# Editing a nanobody against Q9FT69, side by side with its interface

The target was the protein with UniProt accession Q9FT69, or a portion of it: LSTWVAHKDCLVLAATGSGKSLCFQIPALLTGKVVVVISPLISLMHDQCLKLSRHKVSACFLGSGQLDNCIEEKAMQGMYQIIYVCPETVVRLIKPLQKLAKTHGIALFAIDEAHCVSKWGHDFRPHYRKLSVLRENFCASNLEFLEYDVPIMALTATATVNVQEDILESLHLSKET

The starting nanobody (VHH) was: QLQLVETGGGLVKPGGSLRLSCVVSGFTFSHYAMAWVRQAPGKELEWVSGISPSGGRIYYKDSVKGRFTISTDNAKNTLYLQMSSLKPEDTAVYYCAKYSRDWTRTMFDYWGQGTQVTVSS

Co-folded model of the target and the binder:
């Protein structure tokens, strides 16, 4: 949590059920800015939104599996504090998300299940390798209204050293130890 | 007033089939997206499947895809979940739920009472 306050990227290694999702949920609540969470599966995004809904936190997901066409427009208008999005959809939404960052602020991008970038792991997903575009499109050098780069938080419950190194390299994250 | 009532649960052996029904009253069924959500003993709620108001968009949790079929009958105001090739891990209370309009307050605004499905040798 202290890492996003210092505007730095981080890799979070935490067991399932240990409160890993709080690492990106708390910044949304404390700053009032939007947190965008990349997640690999429709069912995971549904379950997270359901959990947040039961705790009275406004959240949605975007992309494949969304049954309501109006949710994306409302999300880009800043109506939700936490936006879950699948990897292929976030790439399509870069420009709208830059606008959202300008109008409401984006506190961070959270890449959940970050081990999916690695061919060394059991759950490789090729679209995860494209997520390095987040760094490129949300840095202060490219967006005049940003004082600092939007931090990228990668999260996984299961990562060997090889997978951790692959995560850092593939997502263009700084190695903070 | 507004009610969702599930039926069709029961005990079934692995590999068996069940069809869950959810009869809806108190609103125009065809105007809202609906879902099946389940909860195994001691576990969190788990989304299983969702269907758009028109029935034109249907999504499933990966572990049930190919085994479960969600459908509607607008004339009877009824949502169905046809379950086949049932496995012990499908054991849960199954709820039908109505998606809220915009999710800003809650994702599902109405729930049924649930129906128990038990898959056991």
């Amino acid at each position: 949590l202290s890492t996003w306050v210092a505007h730095k990227d981080c890799l979070v290694l935490a067991a399932t059920g240990s409160g890993k999702s709080l690492c990106f949920q708390i910044p949304a609540l404390l700053t009032g800015k939007v947190v965008v969470v990349i997640s690999p599966l429709i069912s995971l995004m549904h379950d997270q939104c359901l959990k947040l809904s039961r705790h009275k936190v406004s959240a949605c997901f975007l992309g494949s599996g969304q049954l309501d066409n109006c949710i994306e427009e409302k999300a880009m208008q800043g109506m939700y504090q936490i936006i879950y999005v699948c990897p292929e959809t976030v790439v399509r939404l870069i420009k709208p998300l830059q606008k959202l960052a300008k109008t409401h602020g984006i506190a961070l991008f959270a890449i959940d299940e970050a081990h999916c970038v690695s061919k060394w792991g059991h759950d490789f997903r090729p679209h995860y390798r494209k997520l390095s575009v987040l760094r490129e499109n949300f840095c202060a050098s490219n967006l005049e209204f940003l004082e600092y780069d939007v931090p990228i938080m990668a999260l996984t419950a299961t990562a060997t050293v090889n997978v951790q190194e692959d995560i850092l390299e593939s997502l263009h994250l700084s190695k903070e130890t | 007033q507004l009610q969702l009532v599930e039926t069709g649960g029961g005990l079934v052996k692995p590999g068996g089939s069940l069809r869950l029904s959810c009869v809806v009253s108190g609103f125009t069924f065809s105007h809202y997206a609906m879902a099946w959500v389940r909860q195994a003993p001691g576990k969190e709620l788990e989304w299983v499947s969702g269907i758009s108001p028109s029935g034109g968009r249907i999504y499933y949790k990966d572990s049930v895809k190919g085994r479960f079929t969600i459908s509607t009958d607008n004339a009877k105001n009824t949502l169905y979940l046809q379950m086949s090739s049932l496995k012990p891990e499908d054991t849960a209370v199954y709820y039908c739920a109505k998606y809220s309009r915009d999710w800003t307050r809650t994702m599902f605004d109405y729930w049924g009472q649930g129906t128990q499905v038990t898959v056991s040798s």

The site centred on a target helix carrying I42, S43, H46, D47, C49, L50, S53 and R54. Beside it lay a strand with C60 and F61, a loop from S64 to N69 that presented L67, and a patch formed by I71, K74, M79 and Y80.

Numbering is sequential along each chain and follows no antibody scheme. All edits were to the binder, and target residues are marked as such. Every structure and outcome here came from computation, with nothing measured in the lab.

## Trial 1: R57Y, Y99L, M107G

R57 in CDR2 hydrogen-bonded to target N69 and the backbone of target Q66 and L67. In CDR3, Y99 hydrogen-bonded to target H46, while M107 lay against target H46, C49 and L50.

Computed binding went down sharply, and the starting design remained the current lead. The variant could not be placed reliably on the target. Losing polar anchors and methionine's hydrophobic bulk at once was probably too much, though no single edit can be blamed.

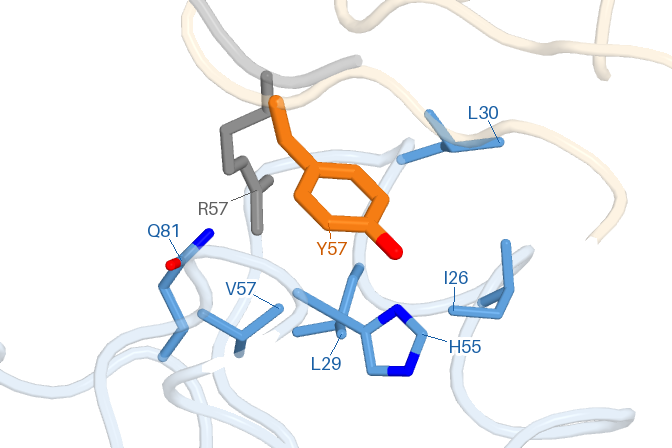
R57Y with the old binder overlaid on the new pose, showing the old side chain in gray, the new in orange, and target I26, L29, L30, H55, V57 and Q81 in blue. Here and below, any dashes link polar atoms that lie close in one sampled model; a bond that most other predictions lack is treated as absent in the text.

## Trial 2: K98R, R101K, R105N

Of these CDR3 residues, K98 had no lasting target contact, R101 grazed target D68 and K74, and R105 brushed target S53.

Computed binding stayed about level, so the edits were dropped. R98 still made no stable contact, and K101 and N105 touched the target only lightly, which suggests peripheral positions.

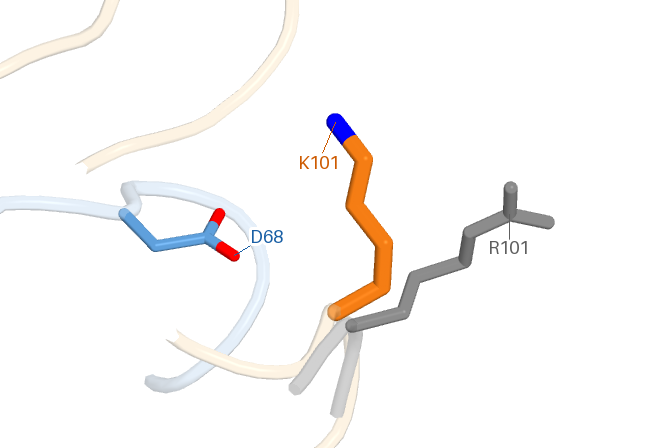
R101K, shown with target D68.

## Trial 3: K98R, R101K, F108Y

The same edits at 98 and 101 were paired with one at F108, a CDR3 residue resting on target L50.

Computed binding went up, making this the current lead. Y108 still rested on target L50, R98 and K101 gained nothing, and W103 lost its packing against target Q66. These contacts do not explain the improvement.

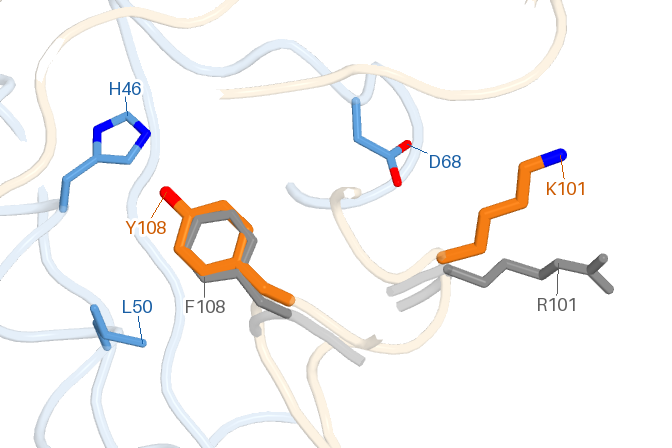
R101K and F108Y with target H46, L50 and D68.

## Trial 4: H31W, R105K, Y108F

H31 in CDR1 had no steady partner, R105 skimmed target S53, and Y108 sat against target L50.

There was no real change in computed binding, and the current lead stood. The new residues behaved like the old, while Y59 picked up target I42 and W103 regained target Q66. Either aromatic ring at 108 seemed able to cover the target leucine.

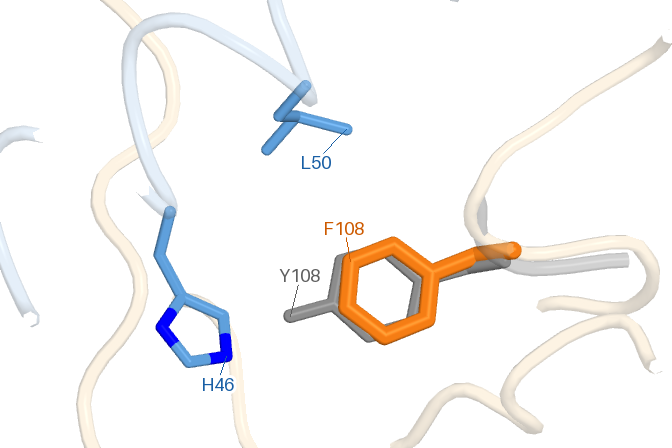
Y108F beside target H46 and L50.

## Trial 5: T106N, M107Q

T106 hydrogen-bonded to target S53. M107 bonded to the same serine through its backbone and packed against target H46, C49 and L50.

Computed binding went a long way down, and both edits were discarded. No trustworthy pose emerged. Glutamine is about as long as methionine, but its amide is costly to bury, so it probably suited this largely nonpolar spot poorly. That would fit trial 1, although M107 was not changed alone in either case.

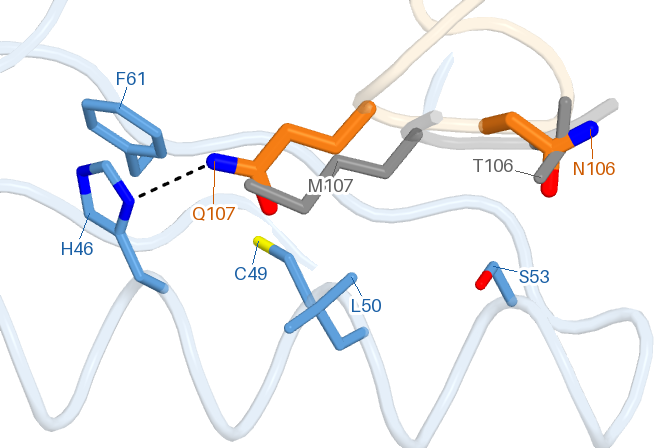
M107Q and T106N with target H46, C49, L50, S53 and F61.

## Trial 6: S30D, A33K, Y108F

In CDR1, S30 made no stable contact and A33 touched target L67. Y108 lay on target L50.

This combination sent computed binding down and was not kept. K33 retained target L67 and formed a salt bridge with target D68, D30 found no partner, and F108 held its contact. Elsewhere, Y59 and D102 gained polar contacts, but W47 lost its hydrogen bond to target H46. A long lysine may have crowded the loop, offsetting the new charge pair.

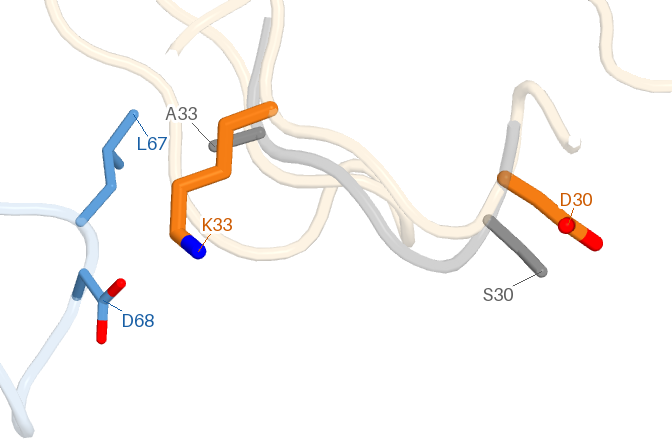
A33K and S30D with target L67 and D68.

## Trial 7: R57Q, Y59I

Both CDR2 residues held the target loop. R57 hydrogen-bonded to target N69 and the target Q66 backbone while leaning on target L67, and Y59 covered target S64, G65 and L67.

Computed binding went down, leaving the current lead in place. Q57 made only glancing contact, and I59 kept target G65 and L67 but lost S64. The loop probably favored arginine's reach and hydrogen-bond donors, tyrosine's broad face, or both.

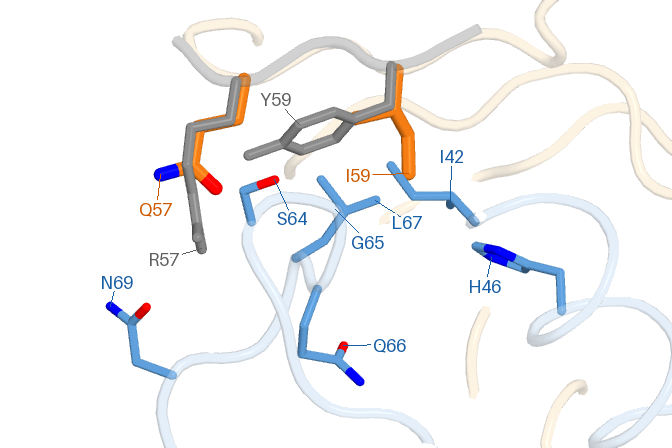
Y59I and R57Q with target I42, H46, S64, G65, Q66, L67 and N69.

## Trial 8: A33N, Y108F

Beforehand, A33 contacted target L67 and Y108 contacted target L50.

With these edits computed binding went up, and the variant became the current lead. N33 kept the packing and added a hydrogen bond to the target L67 backbone, while F108 stayed on target L50. Since Y108F had also appeared in level and losing trials, a good fit of the compact asparagine is the likelier explanation, though it was not isolated.

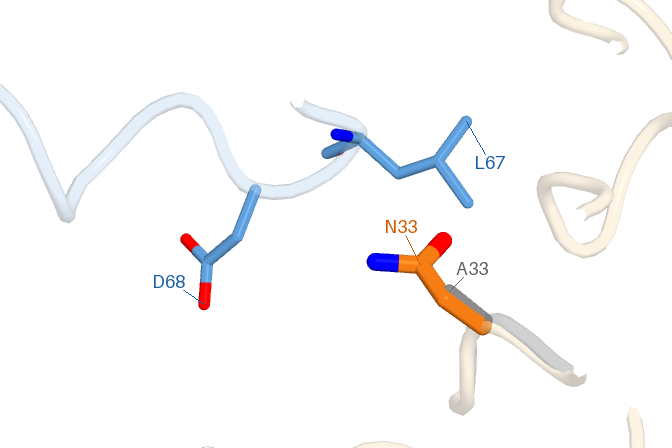
A33N next to target L67 and D68.

## Trial 9: T104W

T104 in CDR3 sat against target M79 and Y80.

The swap took computed binding down, so threonine stayed. W104 kept both contacts and reached target K74. Across the interface, Y59 engaged target S64, and N33 lost its bond to the target L67 backbone. The bulky indole may have shifted how the whole binder sat, at a cost greater than its added contact repaid.

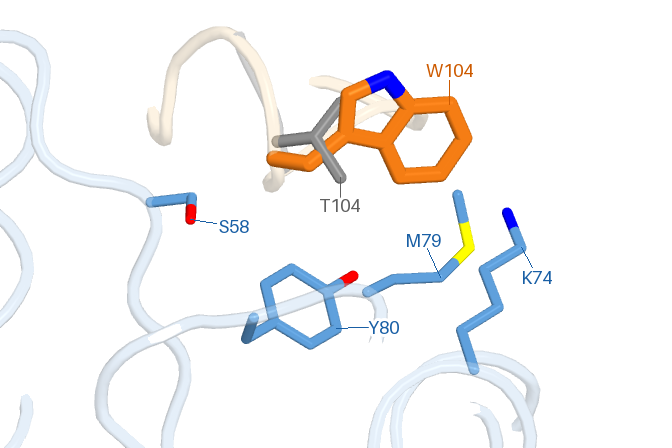
T104W among target S58, K74, M79 and Y80.

## Trial 10: G50S

The binder's G50, in CDR2, only just reached target L67.

Computed binding went up, and G50S joined the current lead. The serine itself merely brushed target H46 and L67. Framework E44, however, gained a salt bridge with target K51, and F108 reached target H46. Meanwhile N33 and W47 each lost a hydrogen bond, and Y99 came off target L67. The gain belongs to this lone edit, but its mechanism is unclear; a small side chain may have helped the neighbors settle.

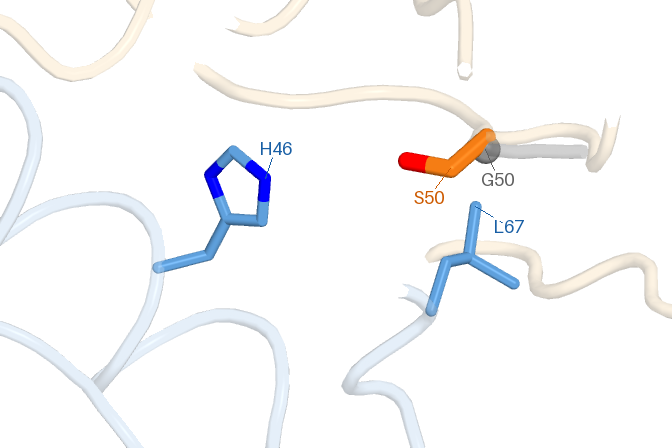
G50S with target H46 and L67.

## Trial 11: H31S, N33Q

H31 had no regular target contact, and N33 rested against target L67.

The pair was rejected because computed binding went down. S31 stayed unengaged, while Q33 hydrogen-bonded to the target L67 backbone and reached target D68. Y99 and F108 stopped packing against target H46, and the E44 salt bridge disappeared. As with lysine, a longer residue at 33 seemed to gain loop contact at the expense of the helix.

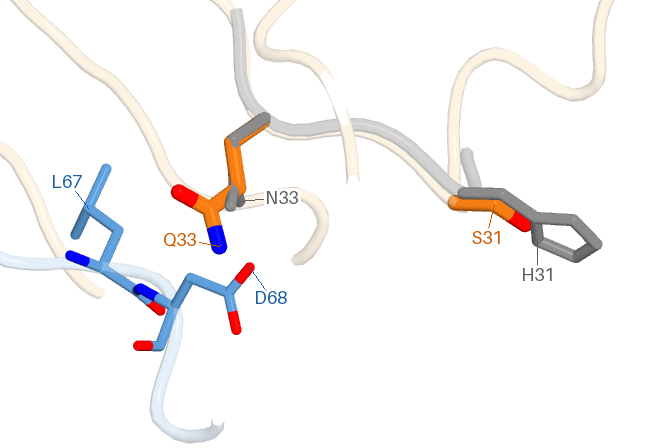
N33Q and H31S with target L67 and D68.

## Trial 12: H31S, S50D

H31 again started without a partner, and S50 lightly touched target H46 and L67.

Computed binding went down, and neither edit was carried forward. D50 hydrogen-bonded to target H46 and packed against target L67, and K61 gained a salt bridge with target D47. However, Y99 and M107 lost their packing on target H46, and W47 left target I42. Partly burying a carboxylate probably cost more than its hydrogen bond returned.

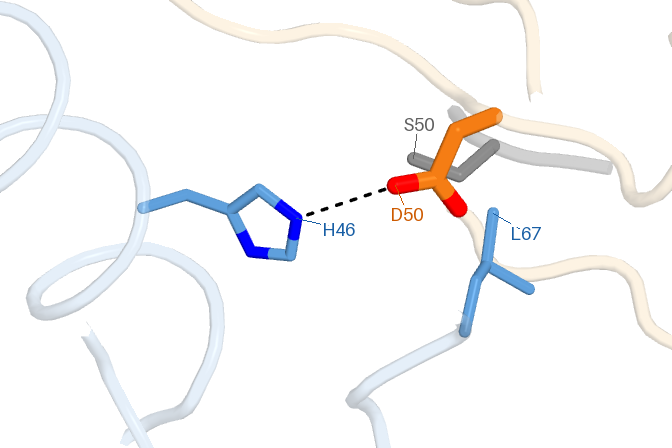
S50D with target H46 and L67.

## Trial 13: H31S, K101R, R105K

Neither H31 nor R105 held the target steadily, and K101 grazed target D68 and K74.

Computed binding was essentially unchanged, so the current lead was retained. The edited positions gained no contacts, though Y59 picked up target I42. Lysine and arginine appeared interchangeable at this fringe.

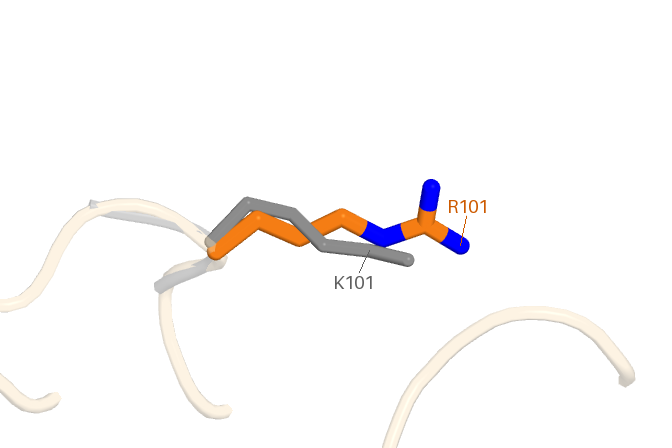
K101R, with no target residue near enough to draw.

## Trial 14: H31S, A35G

Both H31 and A35 were CDR1 residues without lasting target contact.

Computed binding held roughly steady, and the edits were set aside. Neither new residue engaged the target. E44 lost its salt bridge with target K51, and W47 lost target I42, suggesting that neither contact was essential. H31S again looked harmless, which points to N33Q and S50D as the likely causes of the earlier declines.

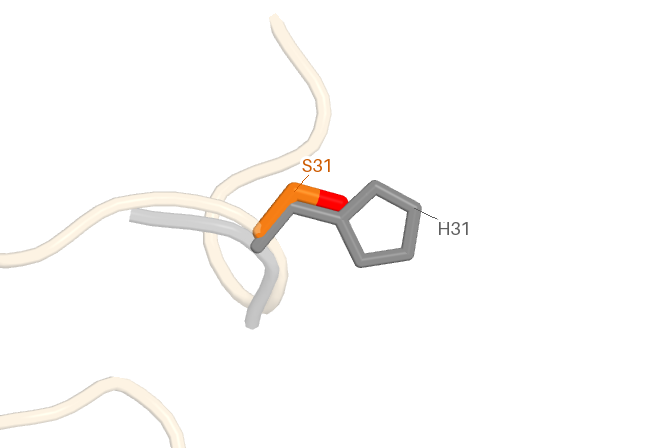
H31S, with no target residue close enough to show.

## Trial 15: H31S, S50N, S52N, K61R, R105K

S50 brushed target H46 and L67, S52 brushed target L67, and framework K61 just reached target S43. H31 and R105 had no stable contacts.

Together these edits moved computed binding up, and all entered the current lead. N50 hydrogen-bonded to the target G65 backbone and packed against target L67. R61 lay against target S43 and formed a salt bridge with target D47. N52 remained marginal, and S31 and K105 were unengaged. The likeliest contributors were N50, which offered aspartate's size without its charge, and R61, but neither was tested alone.

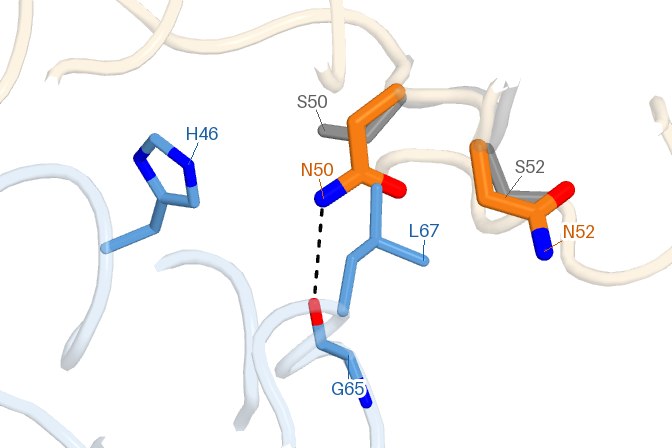
S50N and S52N with target H46, G65 and L67.

## What the predictions favor

The best design came from trial 15, with computed binding far above the start and a confidently predicted interface. It differed from the start by H31S, A33N, G50N, S52N, K61R, K98R, R101K and R105K.

Its sequence was: QLQLVETGGGLVKPGGSLRLSCVVSGFTFSSYNMAWVRQAPGKELEWVSNINPSGGRIYYRDSVKGRFTISTDNAKNTLYLQMSSLKPEDTAVYYCARYSKDWTKTMFDYWGQGTQVTVSS

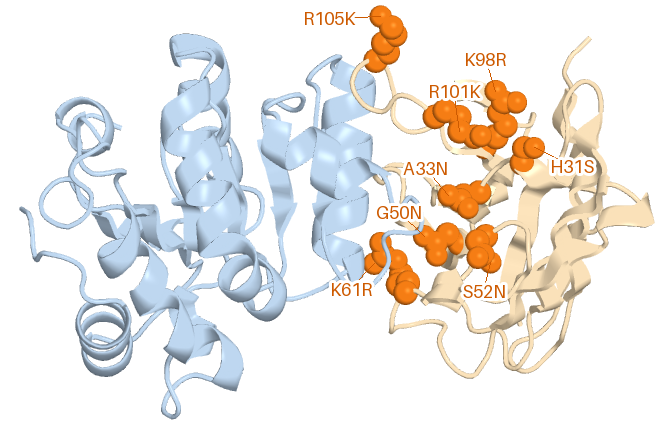
The whole final complex, with the target pale blue, the binder pale orange, and side chains that differ from the start as orange spheres.

On the target helix, the predictions favor hydrophobic cover with a few polar anchors. Binder M107 and an aromatic residue at 108 covered target L50, helped by framework L45 and W111, while W47 lay over target I42, S43 and H46. Binder Y99 and T106 hydrogen-bonded to target H46 and S53, respectively, and R61 paired with target D47. On the neighboring patch, binder W103 covered target C60, F61, I71 and Y80, and threonine was preferred to tryptophan at 104. L45, W47, W103 and W111 were never edited, so their importance is inferred from contacts alone.

Around target L67, the predictions favor keeping binder R57 and Y59 and placing compact, uncharged polar residues at 33 and 50, with asparagine at both in the best design. They argue against long side chains at 33, a negative charge at 50 and a large ring at 104. Replacing M107 looks especially risky, since both of the largest drops involved it, albeit with other edits. Binder positions 31, 101 and 105 appeared tolerant of the swaps tried. A new hydrogen bond or salt bridge was not enough by itself, as several variants gained one while computed binding went down.